Researcher: The target is a DUF6973 domain-containing protein from Corynebacterium: MDCTRAKSAIQEAERISGQRFPGPSGDNIQDADRHCIWQALTTVRSHADLARRIAQAHERDRPGPPRSTHMARTSNRTGRDVVLRHENHGSGAVNECHAAADNGRLVII

The starting antibody Fv, numbered sequentially along each chain, is: VH: QVQLVQSGAEVKKPGASVKVSCKAFGYTFTDSVMHWVRQAPGQGLEWVGWIQIEYGATRYAQKFQGRVTMTRDTSISTAYMELSRLRSDDTAVYYCARDTYSPDYYSISWGQGTMVTVSS VL: DIQMTQSPSSVSASVGDRVTIACQASQYISSDLNWYQQRPGKAPQLLIYKASNLQSGVPSRFSGSGSGTDFTLTINSLQPEDFATYYCQQDYKPPQTFGGGTKLEIK

The two are predicted to dock like this:
């Protein structure tokens, strides 16, 4: 698996979501948006199955509380789905993640 | 099937508060977002805000910020909207509307509406 | 805030006619546009979500199209139950906003 592409997508998602939703992270709207964007960018640059498998591996390596895992999984699935529904458009997928976060469709603790 | 049943009509004086309830049936209450939308007589629809039922996160339209509070009681599958410092232009039918939280599709179901009349 | 402009504000038509209703957003909203039908004294009902997806149970004579800022609802072969008010609504960026409505009246 190309870990360099995954790291780049994570770092880019962190920057974008931090600019859109300023403040510290912690199972909030910023974290939900970041997960959505990470998975969307990975899906656009490769494919949804890779994005899903990387997220699963990350969960196994870094297990968290059930509520945090639920938040992450929901945001990750949404990120993959916005790409599939919008025919793999990168900037469009970022905008759809922001819309999902803004409209309460991503889990926020 | 999905059903949202709202509390009955209210008549209030300016300066009072109103709390409208919306009881949900036929779906998993905690897996949804509840919107509140109002419609003044003869007018269009105006979004008030949403509450994410599971953990209680809220978002309000700026014009209602500071006057509206949305809550829920998951033990009785009921969402609430409270609007304070009422004025005559708050006279409207207030709807709750369930937004399906699903990555696969979007669906929305509406309550029957609650008429709130604010008159001196 | 994103303004939603609907046109026409009203239309008179006959059973069997084809009607088209336009909705324009003041800024880009992707395909995050929903269409609702509201009969007098009743709550709105979802017809179309994400610009073009027909809600379950809605007759196939309803269709939606568009993306970005320009959207259209089309009703083919009007039926008596279709005479109502129609609203578009964006859920791209809060506050969610509705068009002013299009009242469809029987001729």
């Amino acid at each position: 698996m190309d870990c360099t592409r995954a790291k780049s997508a994570i770092q880019e998602a962190e920057r974008i979501s931090g600019q859109r939703f300023p403040g510290p992270s912690g199972d909030n709207i910023q974290d939900a948006d970041r997960h959505c964007i990470w998975q969307a960018l990975t899906t656009v640059r490769s494919h949804a199955d890779l994005a899903r498998r990387i997220a699963q591996a990350h969960e196994r390596d870094r297990p968290g509380p059930p509520r945090s895992t639920h938040m992450a999984r929901t945001s990750n699935r949404t990120g993959r789905d916005v790409v599939l529904r919008h025919e793999n458009h990168g900037s469009g997928a970022v905008n759809e993640c922001h819309a999902a976060a803004d409209n309460g469709r991503l889990v926020i603790i | 099937q999905v059903q949202l049943v709202q509390s009955g009509a209210e008549v209030k004086k300016p300066g009072a508060s109103v709390k409208v309830s919306c009881k949900a049936f036929g779906y998993t209450f905690t897996d949804s977002v509840m919107h509140w939308v109002r419609q003044a007589p003869g007018q269009g629809l105006e979004w008030v805000g949403w509450i994410q039922i599971e953990y209680g996160a809220t978002r309000y339209a700026q014009k209602f910020q500071g006057r509206v509070t949305m809550t829920r009681d998951t033990s009785i599958s009921t969402a609430y909207m409270e609007l304070s410092r009422l004025r005559s232009d708050d006279t409207a039918v207030y709807y709750c509307a369930r937004d399906t939280y699903s990555p696969d599709y979007y669906s929305i179901s509406w309550g029957q509406g609650t008429m709130v009349t604010v008159s001196s | 805030d994103i303004q939603m402009t609907q046109s026409p504000s009203s239309v008179s038509a006959s059973v069997g006619d084809r009607v088209t209703i336009a909705c324009q957003a003041s800024q880009y909203i992707s395909s995050d546009l929903n269409w609702y039908q509201q009969r007098p004294g009743k709550a709105p009902q979802l017809l179309i979500y994400k610009a073009s997806n027909l809600q379950s149970g809605v007759p196939s004579r309803f269709s939606g199209s568009g993306s970005g800022t320009d959207f259209t609802l089309t009703i083919n072969s009007l039926q008596p139950e279709d005479f109502a008010t129609y609203y578009c609504q964006q859920d791209y960026k809060p506050p969610q906003t509705f068009g002013g409505g299009t009242k469809l009246e029987i001729k």

All structures and binding effects here are computed, not measured.

What does light-chain D91E do?

Modeller: Predicted binding is essentially unchanged. At this CDR-L3 position, either acid forms a salt bridge with target R105, while the backbone hydrogen-bonds to target N103. The extra methylene seems to fit without adding anything, so the starting design remains the reference, the best so far.

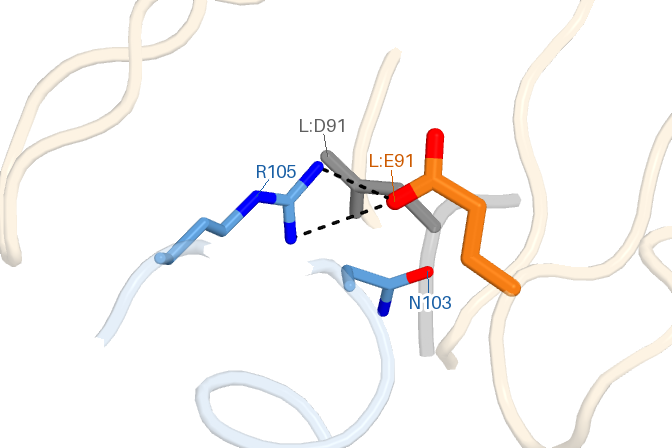
Light-chain D91E beside target N103 and R105, with the old side chain gray, the new one orange and target residues blue. Throughout, dashed lines are the polar contacts of just the one model drawn; a bond that most other predictions lack is treated as absent in the text.

Researcher: How about light-chain P94A, in the same loop?

Modeller: Predicted affinity rises sharply. Both proline and alanine rest against target D102, so the local contact doesn't explain it. Nearby, light-chain Y92 gains a backbone hydrogen bond to target R20, and light-chain K93 settles against that arginine despite their like charges. Light-chain D32 also loses an unfavorable approach to target E96. Removing the rigid proline may let the loop seat differently. This variant becomes the reference.

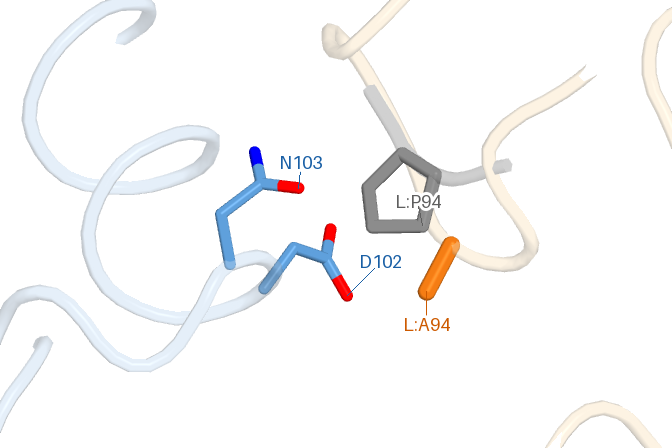
Light-chain P94A with target D102 and N103.

Researcher: What happens with heavy-chain Y101W?

Modeller: Predicted binding is stronger, and the swap is carried forward. In CDR-H3, tyrosine hydrogen-bonds to target E96 and lies against R105. Tryptophan gives up that bond but keeps the arginine contact and reaches target T78 and A100, so its broader ring probably fills the space better. Heavy-chain D104 now meets target R85, and light-chain Y92 trades its hydrogen bond with target R20 for one with N95.

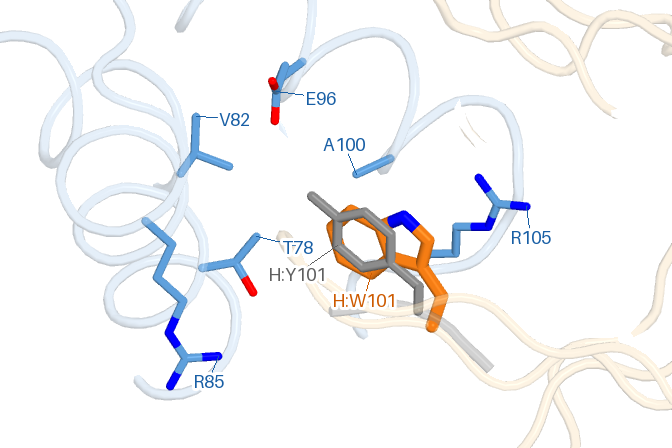
Heavy-chain Y101W among target T78, V82, R85, E96, A100 and R105.

Researcher: And heavy-chain R59Y?

Modeller: That is expected to hurt. The CDR-H2 arginine forms a salt bridge with target D102, whereas tyrosine only grazes it. Losing the charge pair is the likely cost, and the reference keeps arginine.

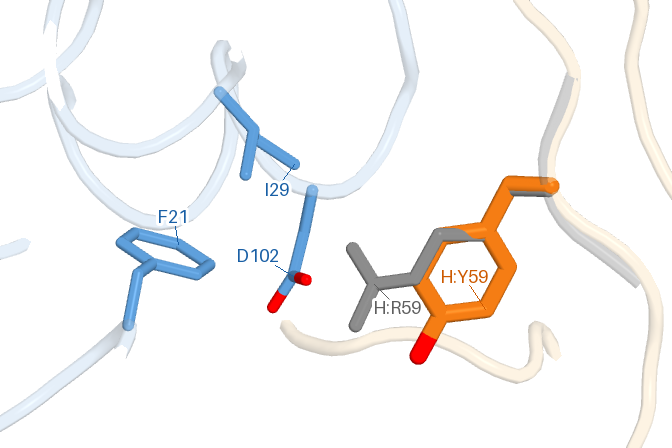
Heavy-chain R59Y near target F21, I29 and D102.

Researcher: How does heavy-chain A57S/D99N/Y106K fare?

Modeller: Predicted affinity falls steeply, so none of it is kept. Serine adds a hydrogen bond to the backbone of target I108, but in CDR-H3 the neutral asparagine loses the salt bridge to target R105. Lysine finds no lasting partner where tyrosine brushed that arginine. Heavy-chain W101 also loses target T78 and A100. The broken bridge is a plausible cause, though this round cannot separate the swaps.

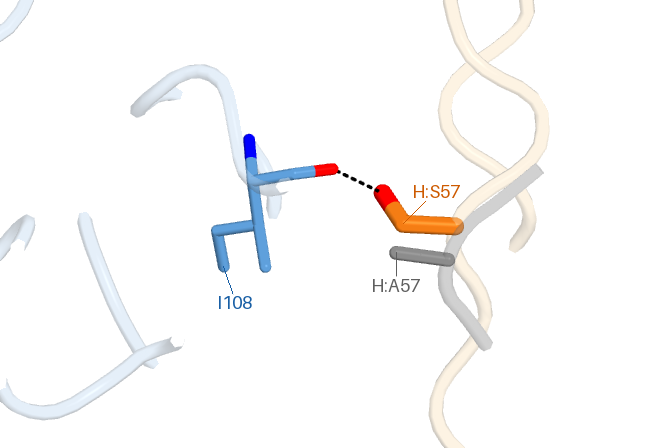
Heavy-chain A57S beside target I108.

Researcher: What about heavy-chain D99E alone?

Modeller: Predicted binding is weaker, and aspartate stays. Glutamate still pairs with target R105, so the contacts don't account for the drop. Perhaps the longer side chain makes the bridge in a less comfortable geometry.

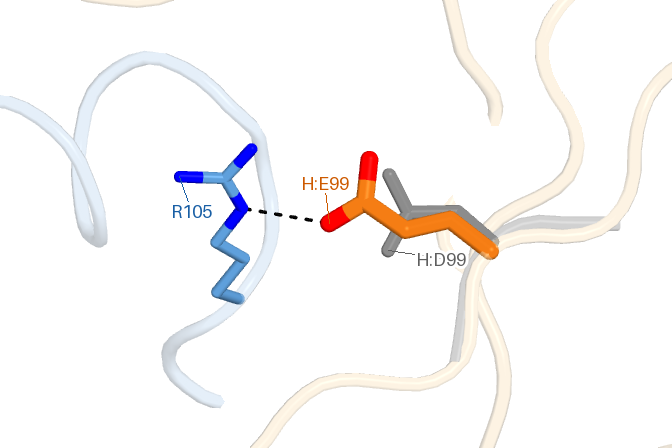
Heavy-chain D99E with target R105.

Researcher: What comes of heavy-chain W50F/P103T with light-chain A94Y?

Modeller: It is expected to hurt badly, and the reference stands. The variant has no reliable modelled placement, so I can only describe the old contacts. Heavy-chain W50 covers target D102, N103 and G104 and hydrogen-bonds to the D102 backbone, which a phenylalanine ring cannot do. Heavy-chain P103 sits against target D81 and V82, and light-chain A94 against target D102. Any of the swaps could be responsible.

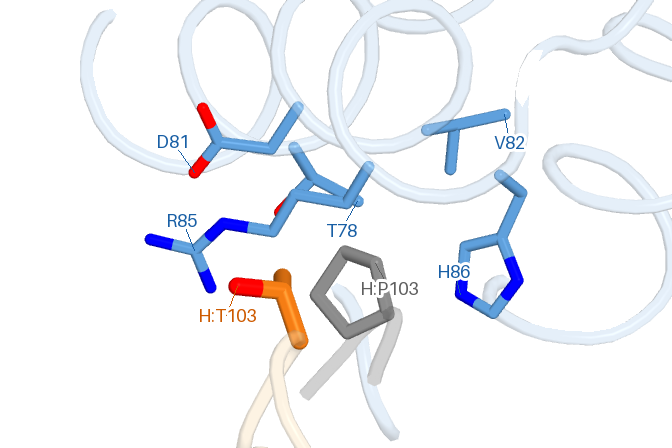
Heavy-chain P103T, laid onto the earlier design's pose, with target T78, D81, V82, R85 and H86.

Researcher: And heavy-chain A57I with light-chain K50S/Y92F?

Modeller: Predicted binding is much weaker, so these are dropped. Isoleucine extends the contact with target I108 to I109, but heavy-chain Q52 loses its hydrogen bonds to the backbone of target G104, L106 and I108. In CDR-L2, serine forfeits lysine's salt bridge to target E96. Phenylalanine still touches target N95 but lacks tyrosine's hydrogen bond to it. With these polar contacts going together, no single loss can take the blame.

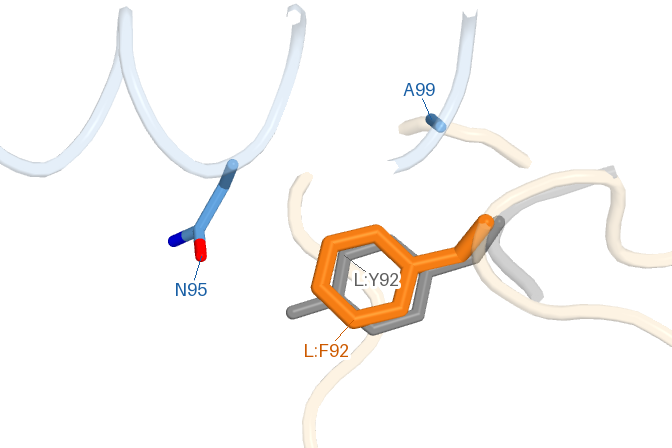
Light-chain Y92F beside target N95 and A99.

Researcher: What does light-chain D91E do on the current reference?

Modeller: Predicted affinity again holds level. The bonds to target N103 and R105 persist. Heavy-chain R59 picks up target I29, and light-chain Y92 switches its hydrogen bonding from target N95 to R20, with no clear net benefit. The reference retains aspartate.

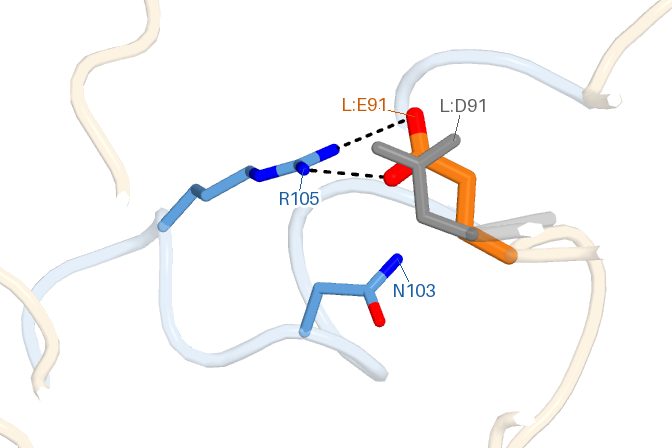
Light-chain D91E with target N103 and R105.

Researcher: How about heavy-chain H35L?

Modeller: It makes little difference to predicted binding and isn't adopted. This CDR-H1 histidine only skims target N103, and leucine has no consistent contact, so there seems to be little at stake.

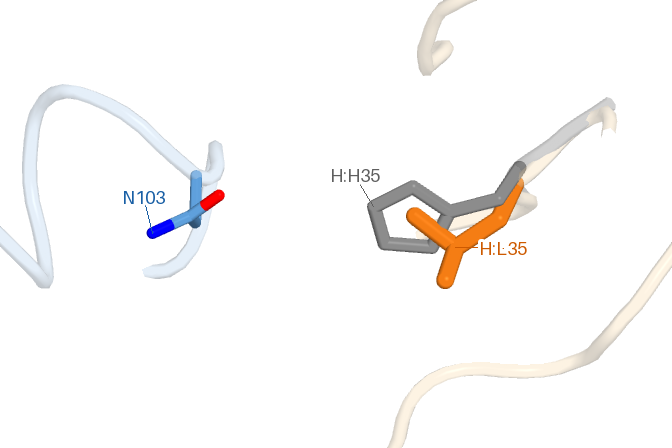
Heavy-chain H35L near target N103.

Researcher: What is the effect of heavy-chain E54K?

Modeller: Predicted affinity stays about the same, leaving the reference as it is. The CDR-H2 glutamate hydrogen-bonds to target H70, which lysine scarcely reaches. Since even a charge reversal is tolerated, that bond probably contributes little.

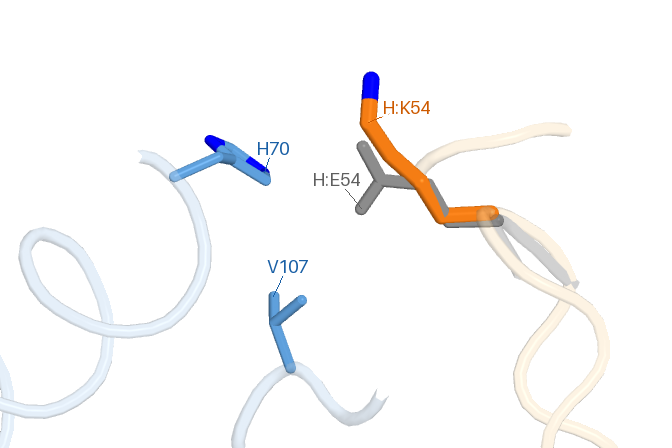
Heavy-chain E54K with target H70 and V107.

Researcher: And heavy-chain E54H/Y55A with light-chain K93H?

Modeller: Predicted affinity falls a long way, and the set is discarded. Heavy-chain Y55 spreads across target R67, H70, V107 and I109, while alanine touches only I108 and I109. Heavy-chain H54 makes just glancing contacts. Light-chain H93 gains a hydrogen bond to target R20, but light-chain K50 and Y92 lose their bonds to target E96 and N95. Given the tolerance at heavy-chain 54, I suspect the missing aromatic ring, though it isn't tested alone.

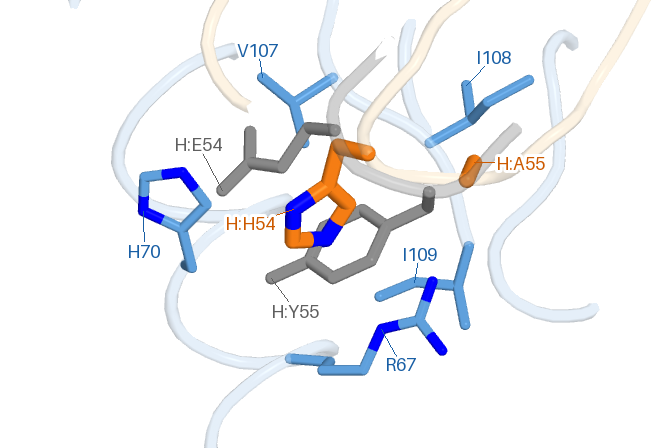
Heavy-chain E54H/Y55A among target R67, H70, V107, I108 and I109.

Researcher: What happens with heavy-chain A57W?

Modeller: Predicted binding is far weaker, so alanine stays. Alanine tucks against target I108, whereas tryptophan lies against target D27, N28, I29 and V107. Despite some new contacts elsewhere, heavy-chain Q52 loses its hydrogen bonds to the target backbone, as in the round containing A57I. Bulk here may pry CDR-H2 off the target's terminal loop, costing more than the added packing returns.

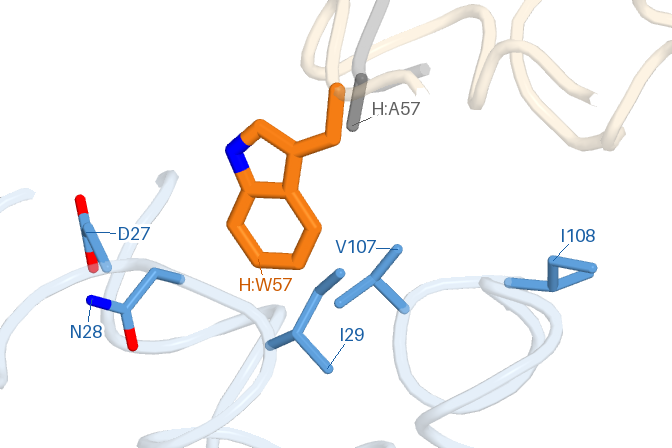
Heavy-chain A57W with target D27, N28, I29, V107 and I108.

Researcher: How does heavy-chain Y55W/A57K with light-chain D91L fare?

Modeller: Together they are expected to hurt greatly, and the reference is unchanged. Tryptophan keeps most of tyrosine's contacts but loses target H70, as does heavy-chain E54 its hydrogen bond there. Lysine touches target I108 and bonds to the I109 backbone, and this time the heavy-chain Q52 bonds survive. Leucine retains the backbone bond to target N103 but cannot pair with R105. That lost charge may matter, but the effects are entangled.

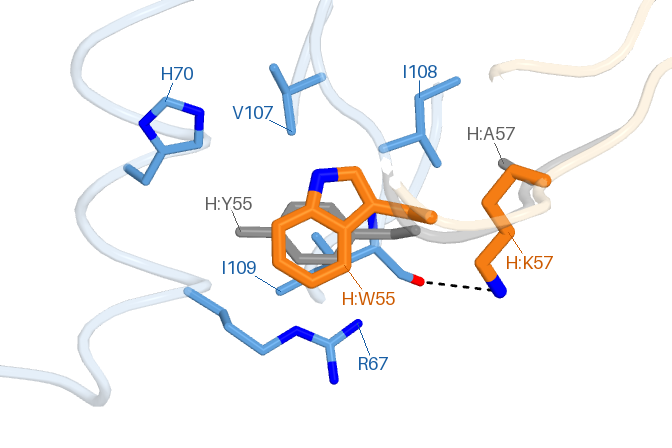
Heavy-chain Y55W/A57K among target R67, H70, V107, I108 and I109.

Researcher: What about heavy-chain D31E/E54M with light-chain D32F?

Modeller: Predicted affinity rises, making this the reference. In CDR-L1, aspartate hardly reaches target A99, while phenylalanine lies along the target helix at N95, E96 and A99. Methionine replaces the hydrogen bond to target H70 with packing, and heavy-chain Y55 now hydrogen-bonds to that histidine. Heavy-chain W50 gains target I29 and I108. Neither acid at heavy-chain 31 holds a contact. Better packing is a reasonable explanation, though no swap can be credited individually.

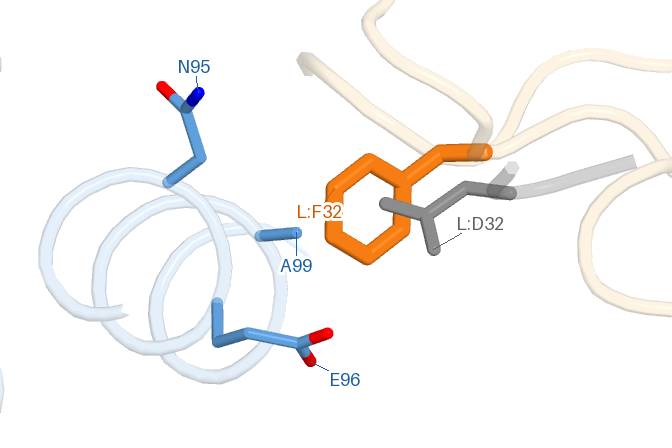
Light-chain D32F beside target N95, E96 and A99.

Researcher: Which design is best overall?

Modeller: The one with heavy-chain D31E/E54M/Y101W and light-chain D32F/P94A. Its predicted binding is much stronger than the start's, and its interface is modelled with confidence: VH: QVQLVQSGAEVKKPGASVKVSCKAFGYTFTESVMHWVRQAPGQGLEWVGWIQIMYGATRYAQKFQGRVTMTRDTSISTAYMELSRLRSDDTAVYYCARDTWSPDYYSISWGQGTMVTVSS VL: DIQMTQSPSSVSASVGDRVTIACQASQYISSFLNWYQQRPGKAPQLLIYKASNLQSGVPSRFSGSGSGTDFTLTINSLQPEDFATYYCQQDYKAPQTFGGGTKLEIK

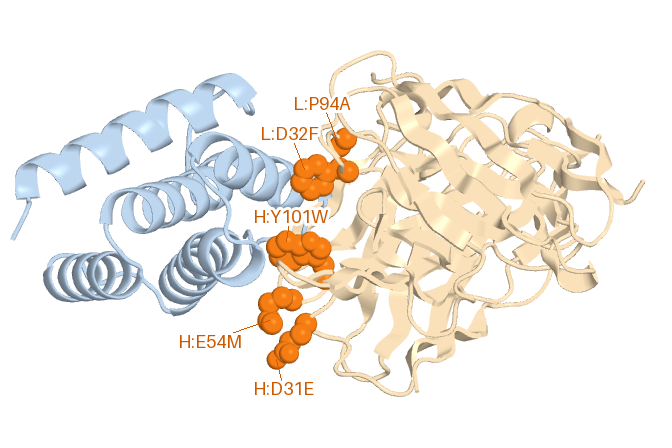
The whole final complex, with the target pale blue, the binder pale orange and side chains that differ from the start as orange spheres.

Researcher: So what does this target want from a binder?

Modeller: The predictions favor a grip on the target's terminal stretch, D102 to I109, with matched charges. Target R105 pairs with acids at heavy-chain 99, preferably aspartate, and light-chain 91, where either acid serves. Target D102 pairs with heavy-chain R59. Heavy-chain Q52 hydrogen-bonds to the target backbone, flanked by aromatic heavy-chain W50 and Y55.

Around that core, they favor tryptophan at heavy-chain 101 and alanine over proline at light-chain 94. Light-chain F32, K50 and Y92 appear to suit the target helix around N95 and E96, though that evidence comes from combined swaps. Heavy-chain 35 and 54 look tolerant. Avoid removing the central charge pairs or stripping the aromatic rings, and keep heavy-chain 57 small, since a bulky residue there can gain contacts while predicted affinity falls.